Fitting a Helical Minibinder to a TY-Chap Domain

The site on this target, a TY-Chap N-terminal domain-containing protein from Actinoplanes, mixes greasy and acidic side chains across its strands and loops. A 90-residue helical binder has to cover the greasy ones without stranding the charges away from water. All structures and binding effects here are predictions, and nothing has been measured.

Target sequence: MNASSWAELTEQLADRLPRLELGDVVILEAPGNRYTELFQLTDGLALDAVSNTFLPPEGQLAAEQEAAMRAKGWQPPDEPDQPNWWLLFRKWPLHSRDATRIAELMVSTLHDVYGVTGPSEVEVRAFKQ

Starting binder: MSEREEEFEELWWLFRRNARQLLEKYIRKLEEEIEESRNPEVIEAAEIFAEFFEPILDTIDRADADELRRVAELMRYFYQIFRELLEEAR

In silico complex, binder last:
Amino acid sequence: MNASSWAELTEQLADRLPRLELGDVVILEAPGNRYTELFQLTDGLALDAVSNTFLPPEGQLAAEQEAAMRAKGWQPPDEPDQPNWWLLFRKWPLHSRDATRIAELMVSTLHDVYGVTGPSEVEVRAFKQ
Amino acid sequence: MSEREEEFEELWWLFRRNARQLLEKYIRKLEEEIEESRNPEVIEAAEIFAEFFEPILDTIDRADADELRRVAELMRYFYQIFRELLEEAR
């Protein structure tokens, strides 16, 4: 994907999500190991977002940023069982409104919490795992 | 345990990136204990676990979902044992 704004990136992602197939992975990644990602399940999507478990020291989240993660609806990490922030969305097929909400969550977390400054820093990878 | 709870406990390993990163983190922790611990039992355990897990890094990028699940189960098991050993060694 190649987007010139956060809104365009969100729209492109939201358009793709309902067409995913079982085992598909989508990763949004910026420098410094800052990422949000999803995995296509039989009946929905498993999402996660990088936590202090994997973030380098200079990128680790402070208490205010962790509060922002919770406010966005992410569930907290619980290493080793769940090392990252996570969310299960158990509904498939995916309604377009829900696709937009999920895309907004994945994209806005990069900007609002991890401090990614523009969509040009974001690499989108999509593949079957 | 319900099907949903079991699936949740294994979802993070469905992301190959997370599996690799966690394995690398644990190997680094084991190496630190080998160099810093004064407890020979901790050092020996850390050496054994590190030797077991390092070859898995070489294969994890090619692992399928079933192989990743098995690695996750092994890491969960060893993590608990090693954590308990460290707590007893304090």

Every swap is in the binder, and each variant is built on and compared with the best design so far, initially the starting binder.

1. L14V, R17F and L22V alter the first helix. Leu14 touches target Phe39 and Gln129, Arg17 pairs with target Glu29, and Leu22 lies against target Phe54 and Glu79. Would this variant outcompete the starting binder? No, plausibly it would lose. It cannot be placed reliably on the target, so shortened leucines and a lost charge are only suspects.

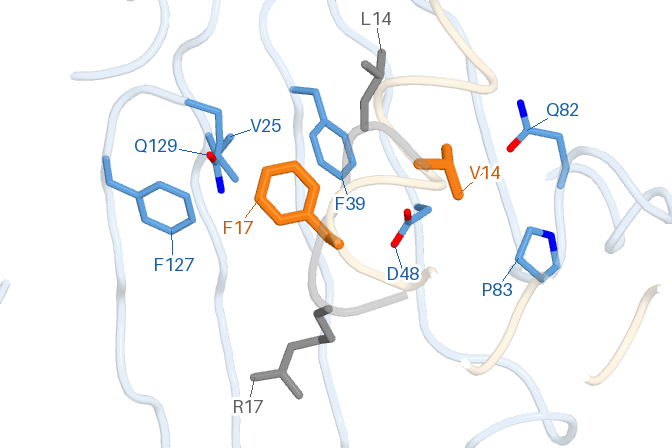
R17F and L14V near target Phe39, Asp48 and Gln129, with old side chains gray, new ones orange and target residues blue. Only one of the repeated predictions is pictured each time, with dashes for its possible hydrogen bonds; the discussion ignores those that don't recur across predictions.

2. W12H, R16T and K25Q replace the tryptophan hydrogen-bonded to the backbone of target Pro80 and Asp81, the arginine against target Gln129, and the lysine paired with target Glu79. Do they improve binding? No, predicted binding is worse. The variant's position is uncertain, though a smaller ring and less positive charge may suit these acidic loops poorly.

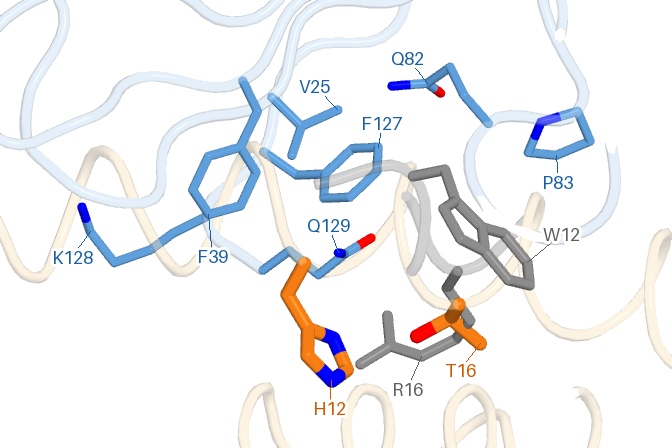
W12H and R16T overlaid on the earlier pose, near target Gln82, Pro83 and Gln129.

3. L14E, F15Y and R17K change Leu14 beside target Phe39, Phe15 over target Glu37, Phe39 and Asp48, and Arg17 beside target Glu29. What's the binding verdict? Unfavorable: much weaker predicted binding. No dependable binding arrangement emerges. A carboxylate on greasy Phe39, near the target's own acids, is a plausible but unconfirmed cause.

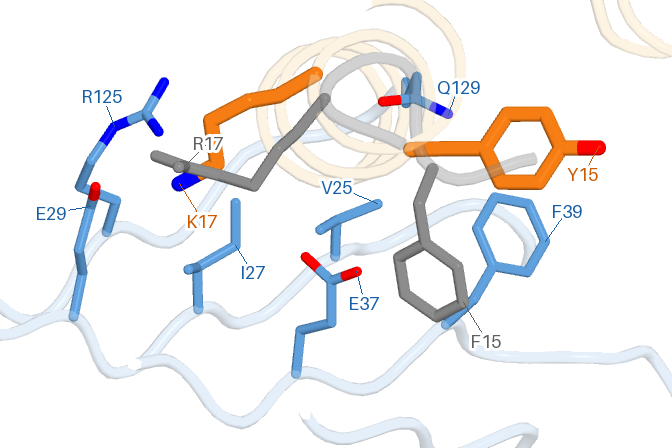
F15Y and R17K overlaid on the earlier pose, near target Glu29, Glu37 and Phe39.

4. Q21K replaces a glutamine hydrogen-bonded to target Asn33 and Tyr35, while D66E changes a third-helix residue off the interface. Would this variant outcompete the starting binder? Yes, plausibly it would, and both swaps carry forward. Lys21 keeps the Tyr35 bond and lies against target Phe54, a setting that suits a hydrocarbon stem with a polar tip. The binder also repositions, pairing its Arg17 with target Glu37, so the gain may extend beyond the lysine.

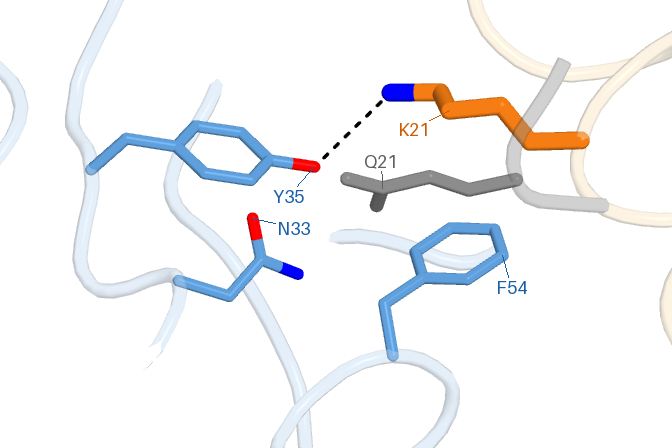
Q21K with target Asn33, Tyr35 and Phe54.

5. F15L and R76I replace Phe15, which now rests on target Asp81, and Arg76, which covers target Pro80 and forms a salt bridge with Asp81. Do they improve binding? No, predicted binding is much worse. There is no trustworthy placement to inspect, but isoleucine cannot make that salt bridge, and losing the aromatic ring may add to the cost.

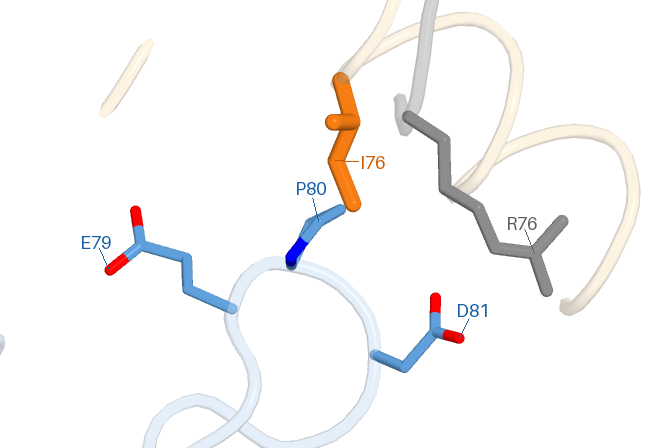
R76I overlaid on the earlier pose, near target Glu79, Pro80 and Asp81.

6. E10F, F15E and A72G change Glu10, which touches target Leu41 and pairs with target Arg90, along with Phe15 and Ala72, both by target Asp81. What's the verdict? Unfavorable: binding is expected to be far weaker. The model finds no settled way to dock the variant. Glu15 could repel Asp81, although a bulky Phe10 or a helix-loosening Gly72 could also contribute.

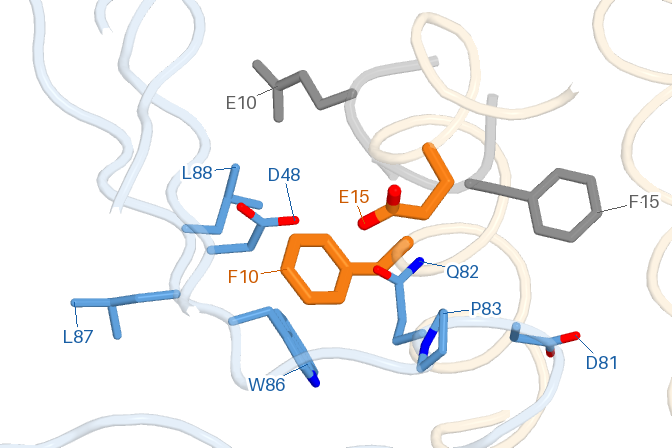
E10F and F15E overlaid on the earlier pose, near target Asp81, Trp86 and Leu88.

7. W13P, A72R and R83K replace Trp13, against target Leu41 and Gln129, Ala72, which grazes target Asp81, and Arg83, off the interface. Would this variant outcompete the best design so far? Yes, plausibly it would, and all three swaps stay. Pro13 keeps the Leu41 contact, and Arg72 reaches Asp81. Extra positive charge by the acidic loop may help. Proline usually strains a helix, and the contacts do not explain why it is tolerated here.

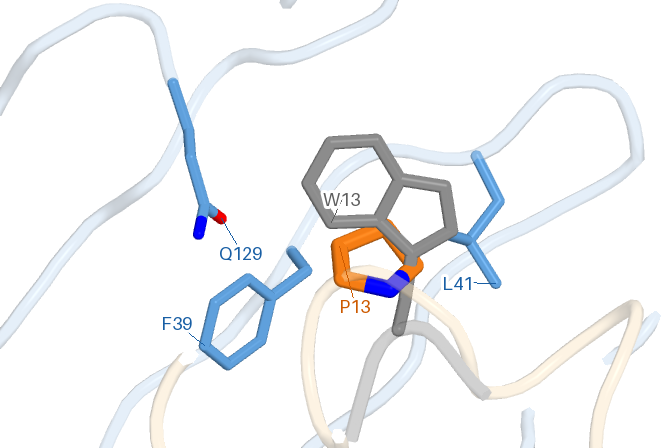
W13P with target Phe39, Leu41 and Gln129.

8. F15Y, L22V and M75L alter Phe15, now just brushing target Pro80 and Asp81, Leu22, nestled among target Phe54, Glu79, Pro80 and Pro83, and Met75, on that same Pro80. Do they improve binding? No, the prediction is roughly neutral, and the swaps are not kept. Tyr15 remains peripheral and Leu75 still covers Pro80. Val22 holds only Phe54 and Pro83, a loss perhaps offset by a new salt bridge from binder Lys25 to target Glu79.

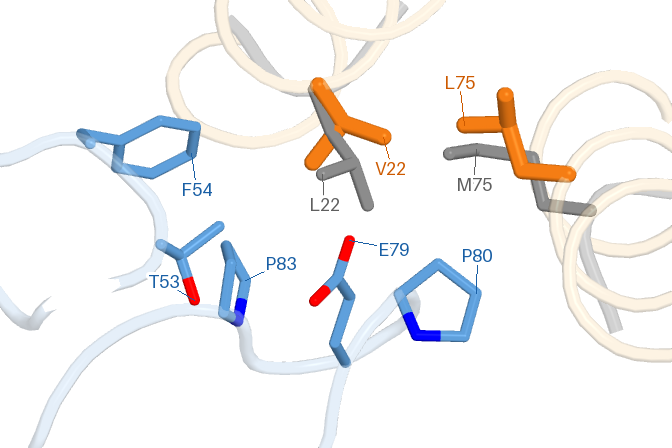
L22V and M75L with target Phe54, Glu79, Pro80 and Pro83.

9. E10R reverses the charge of a residue touching target Leu88 and paired with target Arg90, and Y26P replaces a tyrosine hydrogen-bonded to target Glu79. What's the verdict? Unfavorable: much weaker modelled binding. Arg10 finds target Asp43 but sits close to the like charge of Arg90. Pro26 loses hold of the target and may distort the helix, so either swap could be costly.

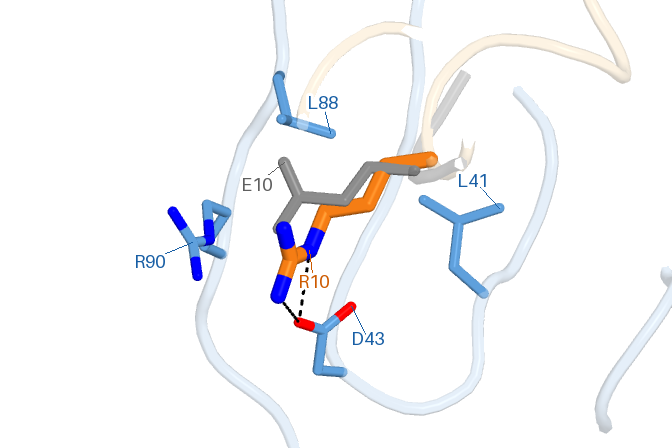
E10R with target Leu41, Asp43, Leu88 and Arg90.

10. E7Q changes a residue that skims target Trp86, and Y26M replaces the tyrosine bonded to target Glu79. Would this variant outcompete the best design so far? No, plausibly it would lose. Gln7 is as marginal as before, while Met26 has no hydroxyl to offer and makes no lasting contact. As with Pro26, binder Leu22 also loses Glu79, suggesting that the tyrosine helps hold this loop.

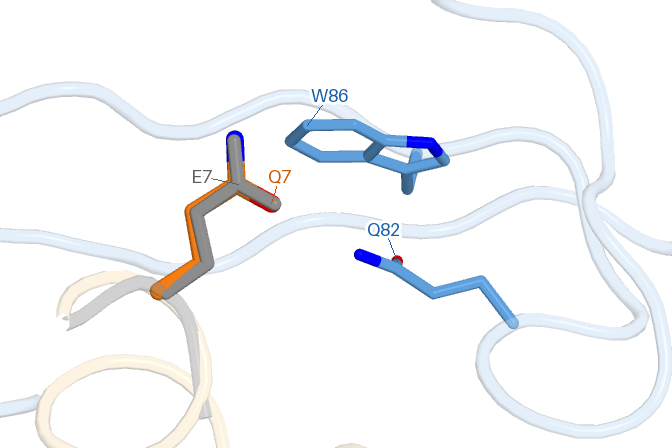
E7Q with target Gln82 and Trp86.

11. E10G, E35A and M75L replace Glu10, against target Leu88 and Arg90, Glu35, away from the target, and Met75, on target Pro80. Do they improve binding? Yes, in the prediction, and all three carry forward. Gly10 gives up its salt bridge and only brushes target Leu41, while Leu75 keeps Pro80. Binder Arg4 now pairs with target Asp78, and binder Arg76 meets Pro80. Shedding bulk and negative charge may let the binder settle against the acidic loop, though no swap is tested alone.

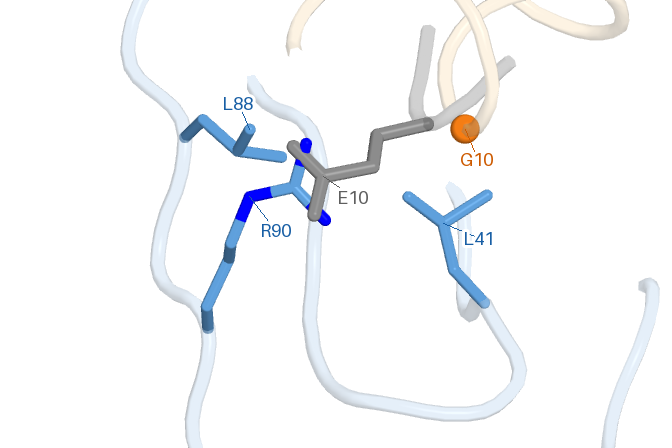
E10G with target Leu41, Leu88 and Arg90.

12. L22V shortens the leucine among target Phe54, Glu79, Pro80 and Pro83, while K29N and D64T change residues off the interface. What's the verdict? Unfavorable: far weaker predicted binding. Val22 retains only Pro83, and binder Lys25 and Tyr26 lose their hydrogen bonds to target Thr53 and Glu79. Valine was tolerated in variant 8, where it still reached Phe54, so its cost probably depends on context, or the other swaps contribute.

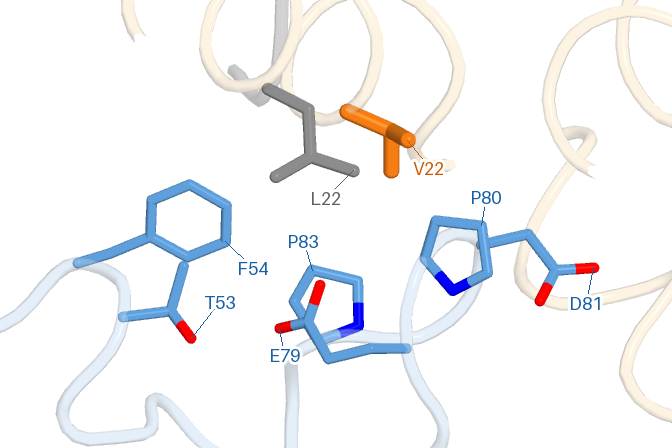
L22V with target Thr53, Phe54, Glu79, Pro80 and Pro83.

13. L22M changes the same leucine, and R76V replaces the arginine that covers target Pro80 and pairs with target Asp81. Would this variant outcompete the best design so far? No, plausibly it would lose. Met22 stays well surrounded, trading Pro80 for target Thr53. Val76 touches Pro80 and Asp81 but brings no charge, which may be the larger cost even though binder Arg72 takes over the salt bridge.

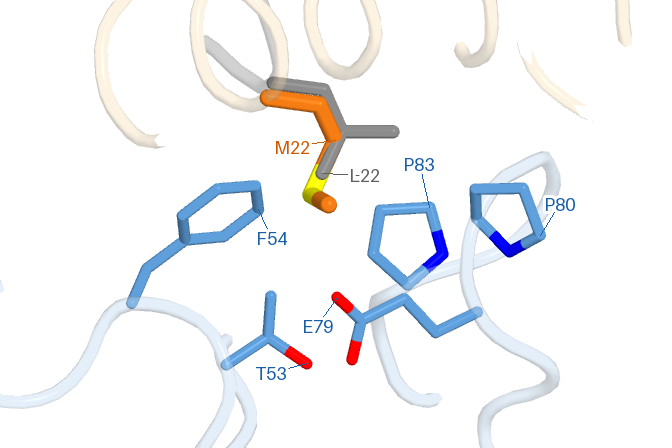
L22M with target Thr53, Phe54, Glu79, Pro80 and Pro83.

14. F15V, R17I and K21M replace Phe15, at the edge of target Pro80 and Asp81, Arg17, paired with target Glu37, and Lys21, bonded to target Tyr35. Do they improve binding? No, computed binding is much worse. The binder moves, with Val15 meeting target Gln82 and Pro83, Ile17 meeting target Val25 and Gln129, and Met21 resting on Tyr35. These greasy contacts apparently cannot replace the lost salt bridge and hydrogen bond.

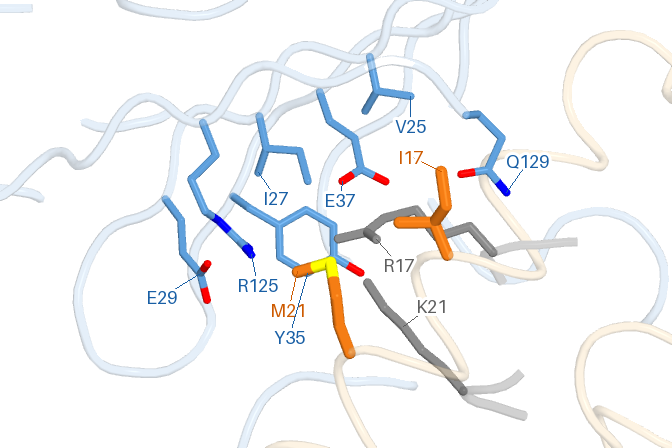
R17I and K21M with target Val25, Tyr35, Glu37 and Gln129.

15. N18K, K21Q and A50K change Asn18, hydrogen-bonded to target Asp48, Lys21, on target Tyr35 and Phe54, and Ala50, in the second helix away from the target. What's the verdict? Unfavorable: weaker predicted binding. Lys18 bonds to Tyr35 and forms salt bridges with target Glu37 and Asp48, while Gln21 keeps only Phe54. The new pairs may not repay the cost of shielding a charge from water, and undoing Q21K may also matter.

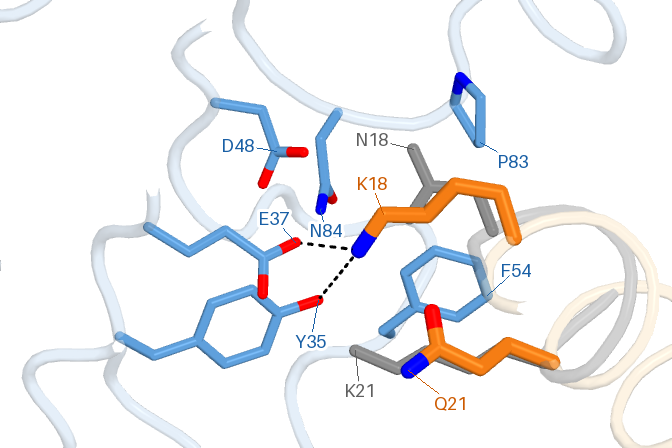
N18K and K21Q with target Tyr35, Glu37, Asp48 and Phe54.

16. R4K, E6N and R16A replace Arg4, paired with target Asp78, Glu6, clear of the target, and Arg16, which grazes target Gln129. Would this variant outcompete the best design so far? Plausibly not; they look evenly matched, and the swaps are dropped. None of the new residues engages the target consistently, suggesting that the Asp78 salt bridge contributes little.

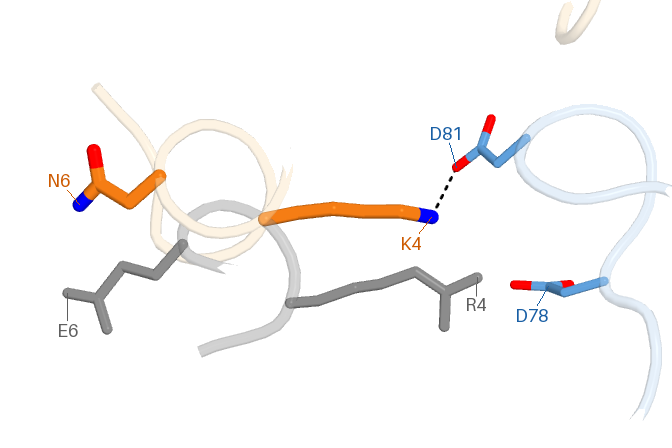
R4K and E6N with target Asp78 and Asp81.

17. R4A, E7W and R76K alter Arg4, paired with target Asp78, Glu7, at the fringe of target Trp86, Leu88 and Arg90, and Arg76, on target Pro80 and Asp81. Do they improve binding? No, the modelled effect is roughly neutral, so nothing carries forward. Ala4 loses contact and Trp7 meets target Gln82. Lys76 stays on Pro80 while binder Arg72 pairs with Asp81. Keeping positive charge near this loop may be enough.

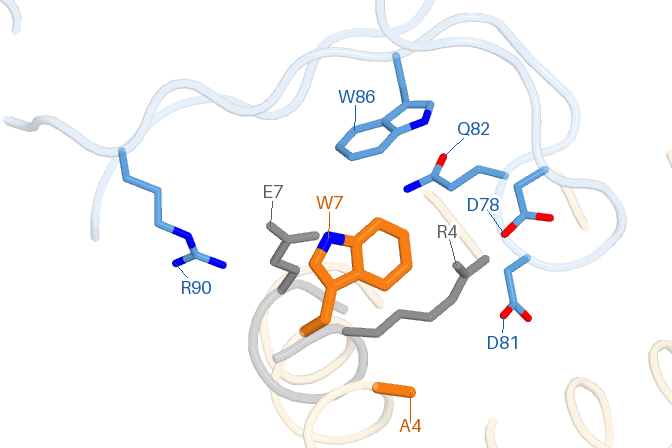
E7W and R4A with target Asp78, Gln82 and Trp86.

18. P13I, R16Y and R76M replace Pro13, on target Leu41, Arg16, just reaching target Gln129, and Arg76, paired with target Asp81. What's the verdict? Unfavorable: binding is predicted to be far weaker. Ile13 lies on target Phe39, Tyr16 finds no partner, and Met76 touches target Pro80 and Asp81 without a charge. Binder Arg17 also loses target Glu37, so the damage probably spans both contacting helices.

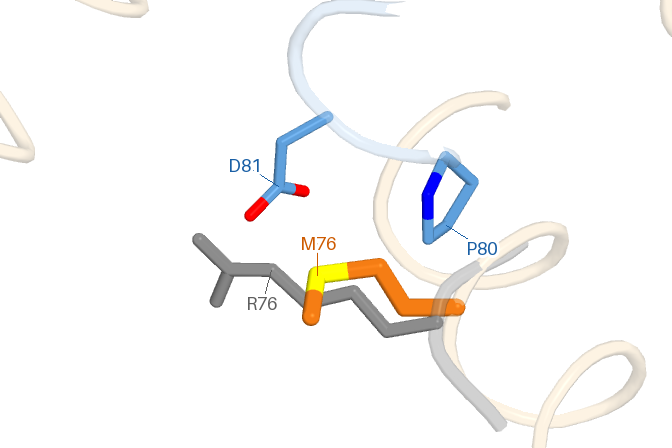
R76M with target Pro80 and Asp81.

The best design overall is variant 11, with far stronger predicted binding than the start. It carries E10G, W13P, Q21K, E35A, D66E, A72R, M75L and R83K.

Final binder: MSEREEEFEGLWPLFRRNARKLLEKYIRKLEEEIAESRNPEVIEAAEIFAEFFEPILDTIDRADAEELRRVRELLRYFYQIFKELLEEAR

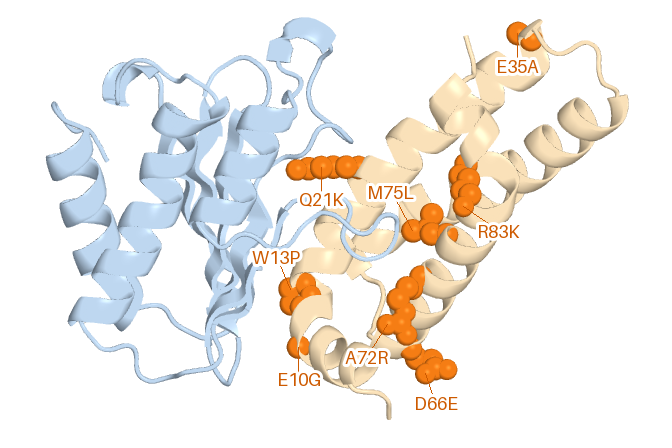
The final complex, with the target pale blue, the binder pale orange and side chains that differ from the start as orange spheres.

Since the swaps came in groups, the lessons for single positions are inferences. Along the target's strands, the predictions favor binder Leu14 on Phe39, Arg17 paired with Glu37, neutral Asn18 bonded to Asp48, and Lys21 against Tyr35 and the neighboring loop's Phe54. At the acidic loop, they favor a leucine at binder position 22 between target Phe54 and the prolines, and Tyr26 donating a hydrogen bond to target Glu79. The third helix covers target Pro80 with Leu75 and Tyr79, and does best with positive residues at 72 and 76 near target Asp81.

The predictions also favor small residues at binder positions 10 and 13 and an aromatic ring at 15, although its sparse final contacts do not explain why. Position 4 appears forgiving. Avoid greasy replacements at 17, 21, 26 or 76 and acids at 14 or 15, and do not assume that extra salt bridges will strengthen predicted binding.